A nanobody on the helices of a MarR-family regulator

The target is a DNA-binding transcriptional regulator of the MarR family, from Eubacteriales. The binder is a nanobody of 122 residues, and both chains are numbered sequentially as shown, not by an antibody scheme.

Target sequence: MKGDANMTEKGNQQFIFGIIFLLANKLQLLGDKVTGEITLKQWFLLNILSQMEEEFPNYNDIAGAVGTSRQNVSKMISALNKKGMVELKPSETDQRAIYVTLTQKSLKYFESKDDAGNLLLDKLFAGFSTEETEQIAFLLGRILQNAEICLKEDK

Starting design: QVQLQESGGGLVQPGGSLTLSCAASGYTFSNYNNGWFRQAPGKENEGVAAISGINGRTTYADSVKGRFTISRDNAKDTVYLRMNSLKPEDTAIYYCASWGGGKRRWNFFYYWGQGTQVTVSS

The nanobody sits on a surface made of target helices, and its third CDR loop does most of the work. In that loop, binder residues W106, F108 and F109 pack among target residues W43, F44, I48, Q51, M52, G117 and L121, while R104 packs on Q51 and R105 forms a salt bridge with D114. Y110 packs on G141, L144 and Q145, and its side chain hydrogen-bonds to the backbone of G141. Nearby, A50 in CDR2, W99 in CDR3 and the framework residue F37 all pack on target F138. Framework residue N45 bonds to R142, Q145 and N146, and W112 packs on Q145 and I149.

Everything that follows, structures and outcomes alike, is computed: a structure prediction model's view of the interface, not a laboratory assay, decides whether a mutant counts as better or worse. Each mutant is built from the working design, the best so far, and replaces it only if computed binding goes up.

The first mutant carries the replacements Y32N, F109L and Y110F, and its computed binding goes down. Residue 32, in CDR1, has no steady target contact before or after. L109 keeps I48 and Q51 but loses M52, and F110 still packs on G141 and L144 but no longer bonds to the G141 backbone. The likely reason is that phenylalanine lacks tyrosine's hydroxyl, though the three changes cannot be separated. The starting design remains the working design.

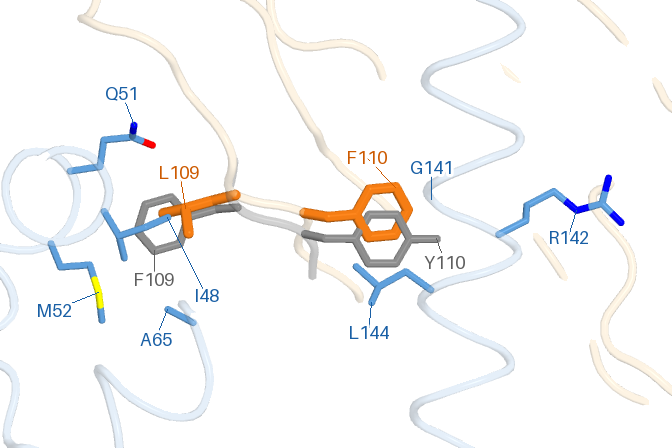
Replacements F109L and Y110F, with the old side chains gray, the new ones orange and target residues, including I48, Q51, M52, G141 and L144, in blue. In every panel, a dashed line is a polar contact in that particular model; the text follows the consensus of the predictions, so the two can differ.

The second mutant combines Y27I in CDR1, A50Y in CDR2 and W99I in CDR3; computed binding goes up, and it becomes the working design. Residue 27 only grazes target E53 either way. Y50 packs on F138 as A50 did, while I99 touches both A137 and F138, and binder N33 now packs on F138 too. The Y110 side chain exchanges its bond to the G141 backbone for one to E148. Isoleucine's compact, nonpolar side chain probably suits A137 and F138, but the gain belongs to the set.

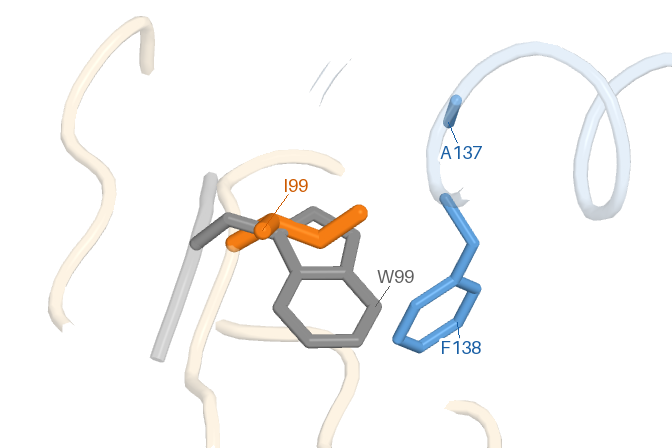
Replacement W99I beside target residues A137 and F138.

Next come I27V, I99A and R104L together. Computed binding goes down sharply, and the working design stands. Before the change, I99 packs on A137 and F138, and R104 packs on Q51. The mutant has no reliably predicted placement on the target, so there are no new contacts to compare. One plausible factor is that alanine offers F138 much less nonpolar surface than isoleucine does.

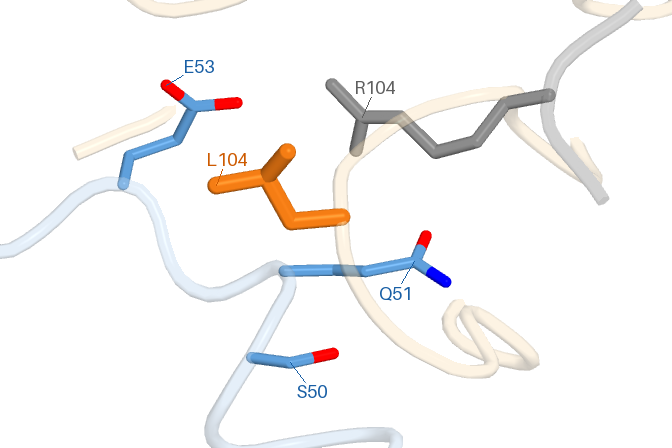
Replacement R104L, laid onto the earlier design's pose, near target residues S50, Q51 and E53.

With F108D and Y110K, both in CDR3, the mutant's computed binding falls a long way, and the working design is kept. F108 had been packing on W43, F44, N47 and I48, and Y110 on L144 and E148, with a hydrogen bond to E148. Again the model settles on no dependable pose. A charged aspartate is probably a poor guest among W43, F44 and I48; what K110 contributes is unclear.

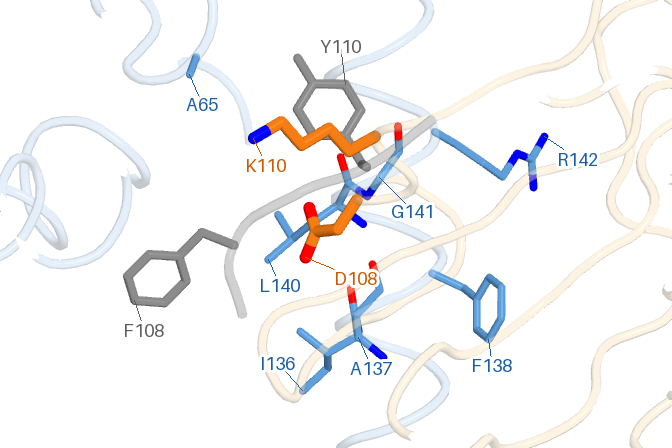
Replacements F108D and Y110K, laid onto the earlier design's pose, with target residues including F138, L140, G141 and R142.

Another mutant takes Y50N, F109L and Y110G, and computed binding goes down, leaving the working design unchanged. N50 still packs on F138. L109 holds on to Q51 but gives up I48 and M52, and G110 has no steady contact where Y110 had both L144 and E148. A new contact from binder N107 to Q51 does not make up for this. Glycine has no side chain to fill the place of tyrosine, which may account for part of the drop.

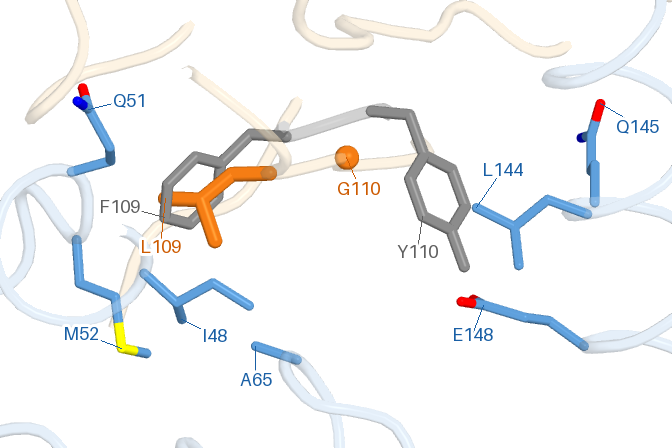
Replacements F109L and Y110G near target residues I48, Q51, M52, L144 and E148.

Two neighbors in CDR2 change in the next mutant, Y50V and I51Y. Computed binding goes up, so both are carried forward. V50 still packs on F138, in keeping with a small nonpolar side chain being enough there. I51 had only brushed E134, and Y51 makes no steady contact. Elsewhere, binder S52 gains a hydrogen bond to E134, and N45 now bonds to R142 through its side chain instead of its backbone. Which replacement matters more cannot be told.

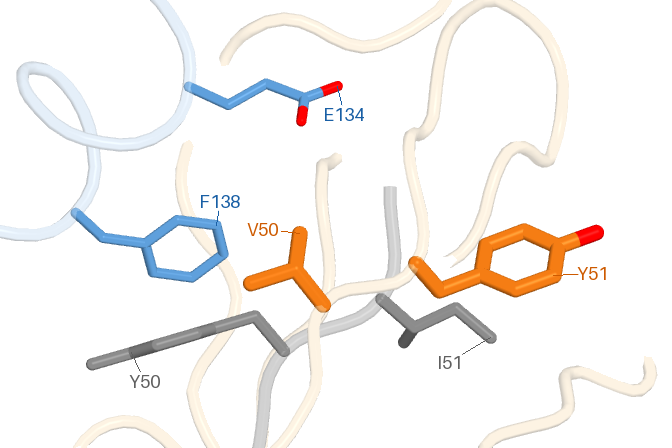
Replacements Y50V and I51Y near target residues E134 and F138.

N34W in CDR1 and S52P in CDR2 are tried as a pair, and computed binding drops heavily; the working design stays. W34 touches F138 only lightly, as N34 did. P52 packs on E134 but loses the hydrogen bond that S52 made, presumably because proline's side chain has no polar group to offer. Extra bonds from N45 to R142, and from W106 to N47 and D114, do not rescue the prediction.

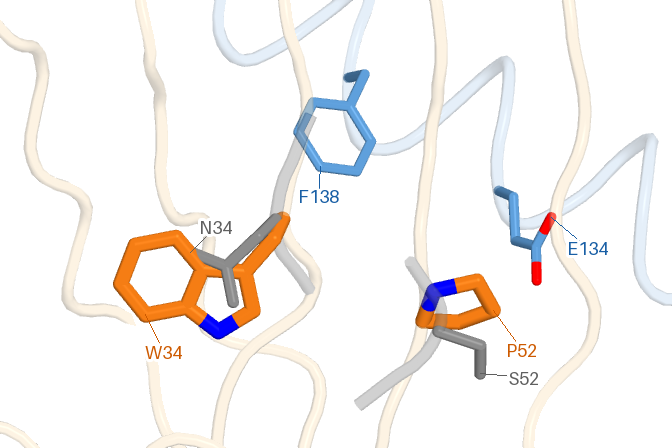
Replacements N34W and S52P near target residues E134 and F138.

The following mutant has V50T, R104S and N107P. Its computed binding is far lower, so the working design is retained. T50 keeps its packing on F138. The larger changes are at Q51, where R104 had packed and hydrogen-bonded and N107 had also bonded; S104 and P107 now merely graze it. Serine is probably too short to stand in for arginine here. The backbone of R105 picks up a bond to Q51, without restoring the prediction.

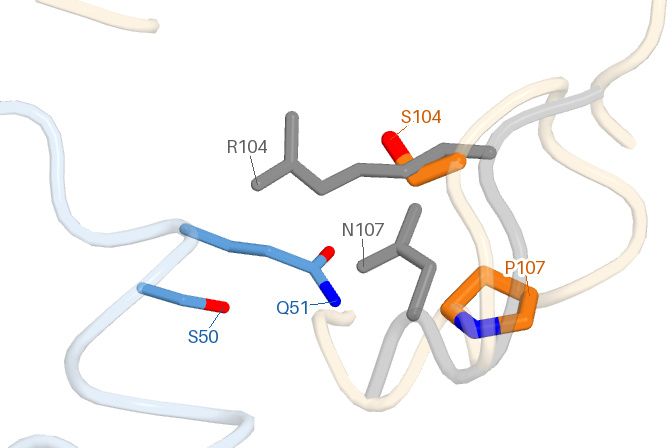
Replacements R104S and N107P near target residues S50 and Q51.

T59H in CDR2 and F108W in CDR3 come next, and the mutant loses a great deal of computed binding; neither replacement is kept. The contacts do not explain this. W108 packs on the same four residues as F108 did, namely W43, F44, N47 and I48, and H59 packs on E131, which T59 had only skimmed. Tryptophan's greater bulk may fit less comfortably in that space, but this is a guess.

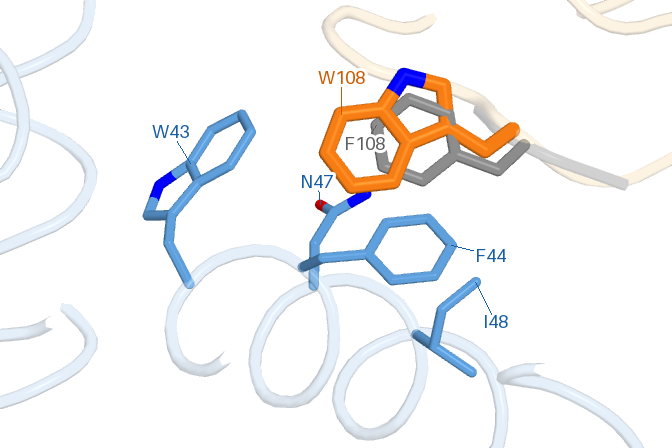
Replacement F108W among target residues W43, F44, N47 and I48.

In the next mutant asparagine enters three times, as Y32N, R104N and F109N. Down goes computed binding, by a wide margin, and the working design is unchanged. Position 32 touches nothing steadily in either version. N104 loses Q51 altogether, and N109 loses I48, Q51 and M52. A polar side chain is likely a weak match for nonpolar I48 and M52, although the loss at 104 may count as well.

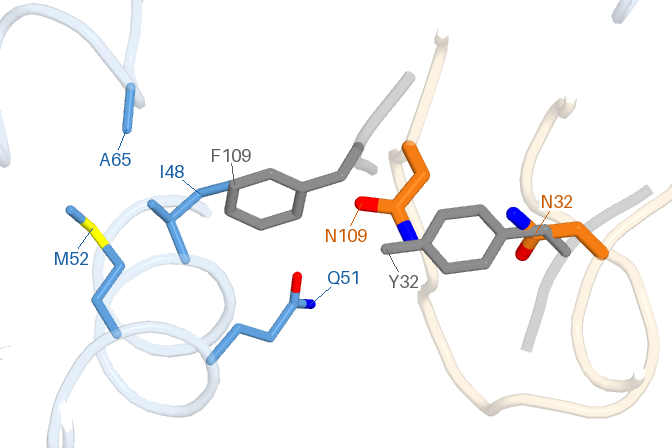
Replacements Y32N and F109N, with target residues I48, Q51, M52 and A65.

Y32W and Y110T form the next mutant, whose computed binding goes down; the working design holds. W32 is as far from steady contact as Y32 was, so the visible change is mostly at 110. There Y110 had packed on L144 and bonded to E148, whereas T110 only skims G141 and L144. Threonine is probably too small to cover the same ground. N45 also returns to a backbone bond with R142.

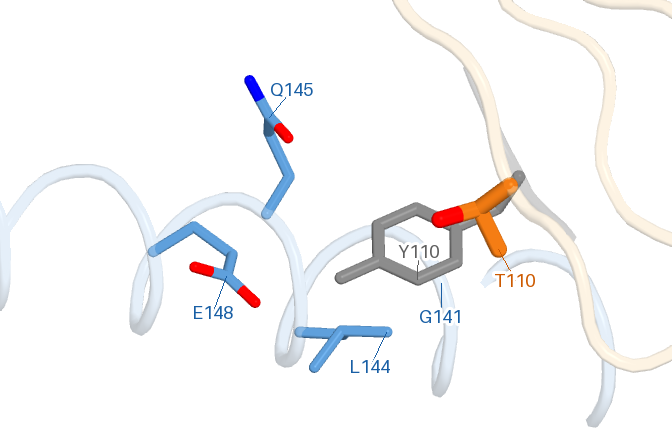
Replacement Y110T near target residues G141, L144, Q145 and E148.

R104F and Y110K are then combined, and the result is a large fall in computed binding, with the working design kept. R104 had packed on and bonded to Q51, and Y110 had met L144 and E148. No trustworthy pose emerges for the mutant, so its contacts cannot be read. Phenylalanine cannot supply arginine's hydrogen bond to Q51, which may be part of the cause.

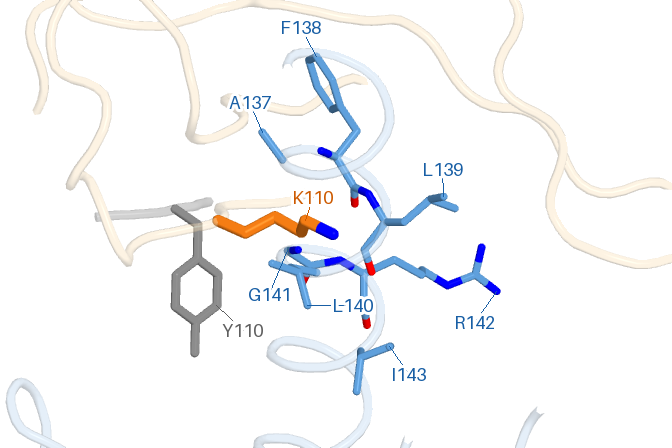
Replacement Y110K, laid onto the earlier design's pose, with target residues including F138, G141, R142 and I143.

A mutant with F109I and Y110V also changes two neighbors in CDR3. For this pair computed binding goes down severely, and the working design remains. I109 keeps Q51 but not I48 or M52. V110 still packs on L144 but has lost the bond to E148, as expected of a side chain with no polar group. N45 loses its contacts with R142 as well.

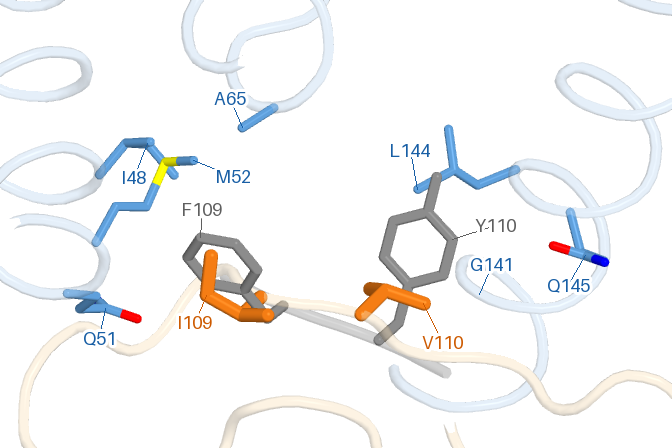
Replacements F109I and Y110V near target residues I48, Q51, M52, L144 and Q145.

S52G, I99G and F109I are made together, and computed binding collapses, so none is adopted. G52 loses the bond to E134, G99 loses A137 and F138, and I109 just grazes Q51. The whole pose shifts, and N33 and N45 lose F138 and R142 respectively. Two glycines remove side chains that had touched the target, a likely source of weakness, but the shift prevents any finer accounting.

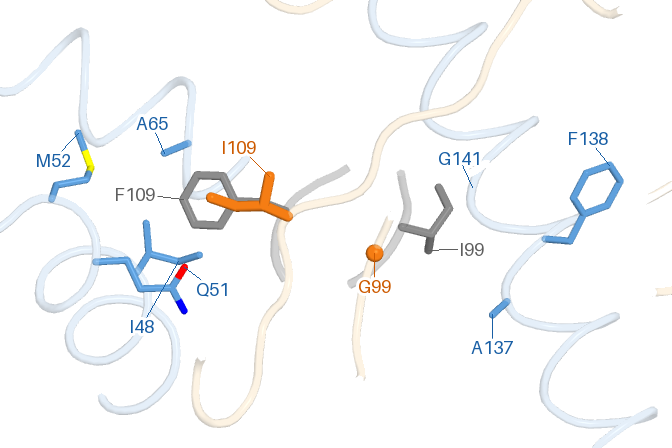
Replacements I99G and F109I, with target residues including I48, Q51, M52, A137 and F138.

The next mutant has N33V in CDR1, T59V in CDR2 and F109T in CDR3, and computed binding goes down by a large amount; the working design is untouched. V33 no longer reaches F138, and V59 merely brushes Q135. T109 keeps only Q51 of the three residues F109 had packed on, probably because threonine is much smaller. Y110 moves onto G141, giving up L144 and E148.

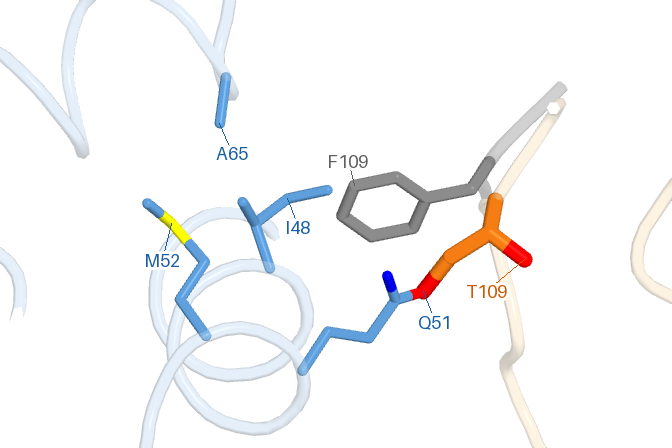
Replacement F109T near target residues I48, Q51, M52 and A65.

N33D and G35E place two acids in CDR1, and computed binding goes down steeply, so the working design stands. D33 loses F138. E35 gains packing on F138 but lies close to E134, where like charges probably repel. S52 also loses its bond to E134, and F109 its contact with M52.

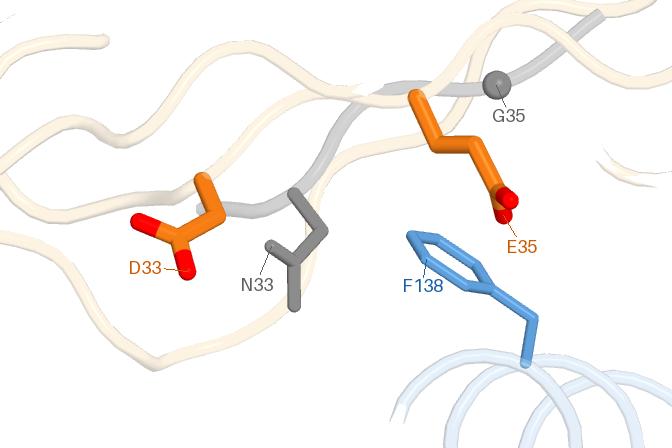
Replacements N33D and G35E near target residue F138.

The best design overall is therefore the one made by Y50V and I51Y on top of the earlier Y27I, A50Y and W99I. It differs from the start by Y27I, A50V, I51Y and W99I, and its computed binding is higher, with moderate confidence in the predicted interface.

Final design: QVQLQESGGGLVQPGGSLTLSCAASGITFSNYNNGWFRQAPGKENEGVAVYSGINGRTTYADSVKGRFTISRDNAKDTVYLRMNSLKPEDTAIYYCASIGGGKRRWNFFYYWGQGTQVTVSS

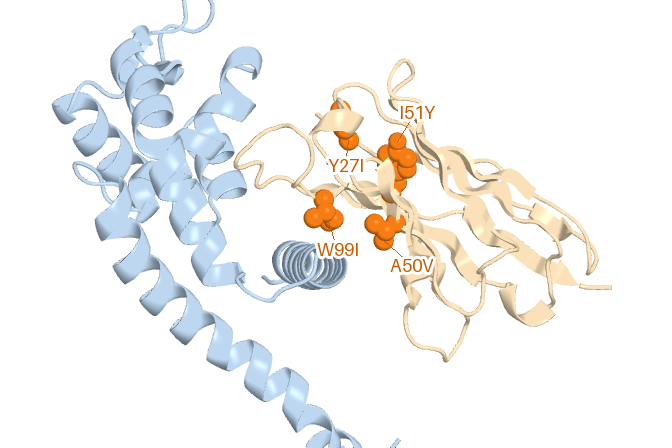
The whole final complex, with the target pale blue, the binder pale orange and the side chains that differ from the start, at 27, 50, 51 and 99, as orange spheres.

What the predictions favor on this target is a largely aromatic CDR3 with a few well-placed polar contacts. At 108 they favor phenylalanine against W43, F44 and I48; aspartate and tryptophan both came with large losses. At 109 they favor phenylalanine on I48, Q51 and M52, since leucine, isoleucine, asparagine and threonine all accompanied losses. At 110 tyrosine, which can pack on L144 and bond to E148, did better than phenylalanine, lysine, glycine, threonine or valine. Arginine at 104 suits Q51, and leucine, serine, asparagine and phenylalanine there all came with large drops. R105, facing D114, and W106, packed on W43, G117 and L121, were never varied, so their importance is only suggested by their contacts.

Around F138, the predictions favor isoleucine at 99, which also meets A137, and a modest nonpolar side chain such as valine at 50. Asparagine at 33 and serine at 52, bonded to E134, are worth keeping. Things to avoid are acids near E134, glycine or alanine at 99, and small or polar side chains at 109. Nearly all of these lessons come from replacements made together, so each is a lean in the predictions, not a proven rule, and whether any of these designs truly binds remains unknown.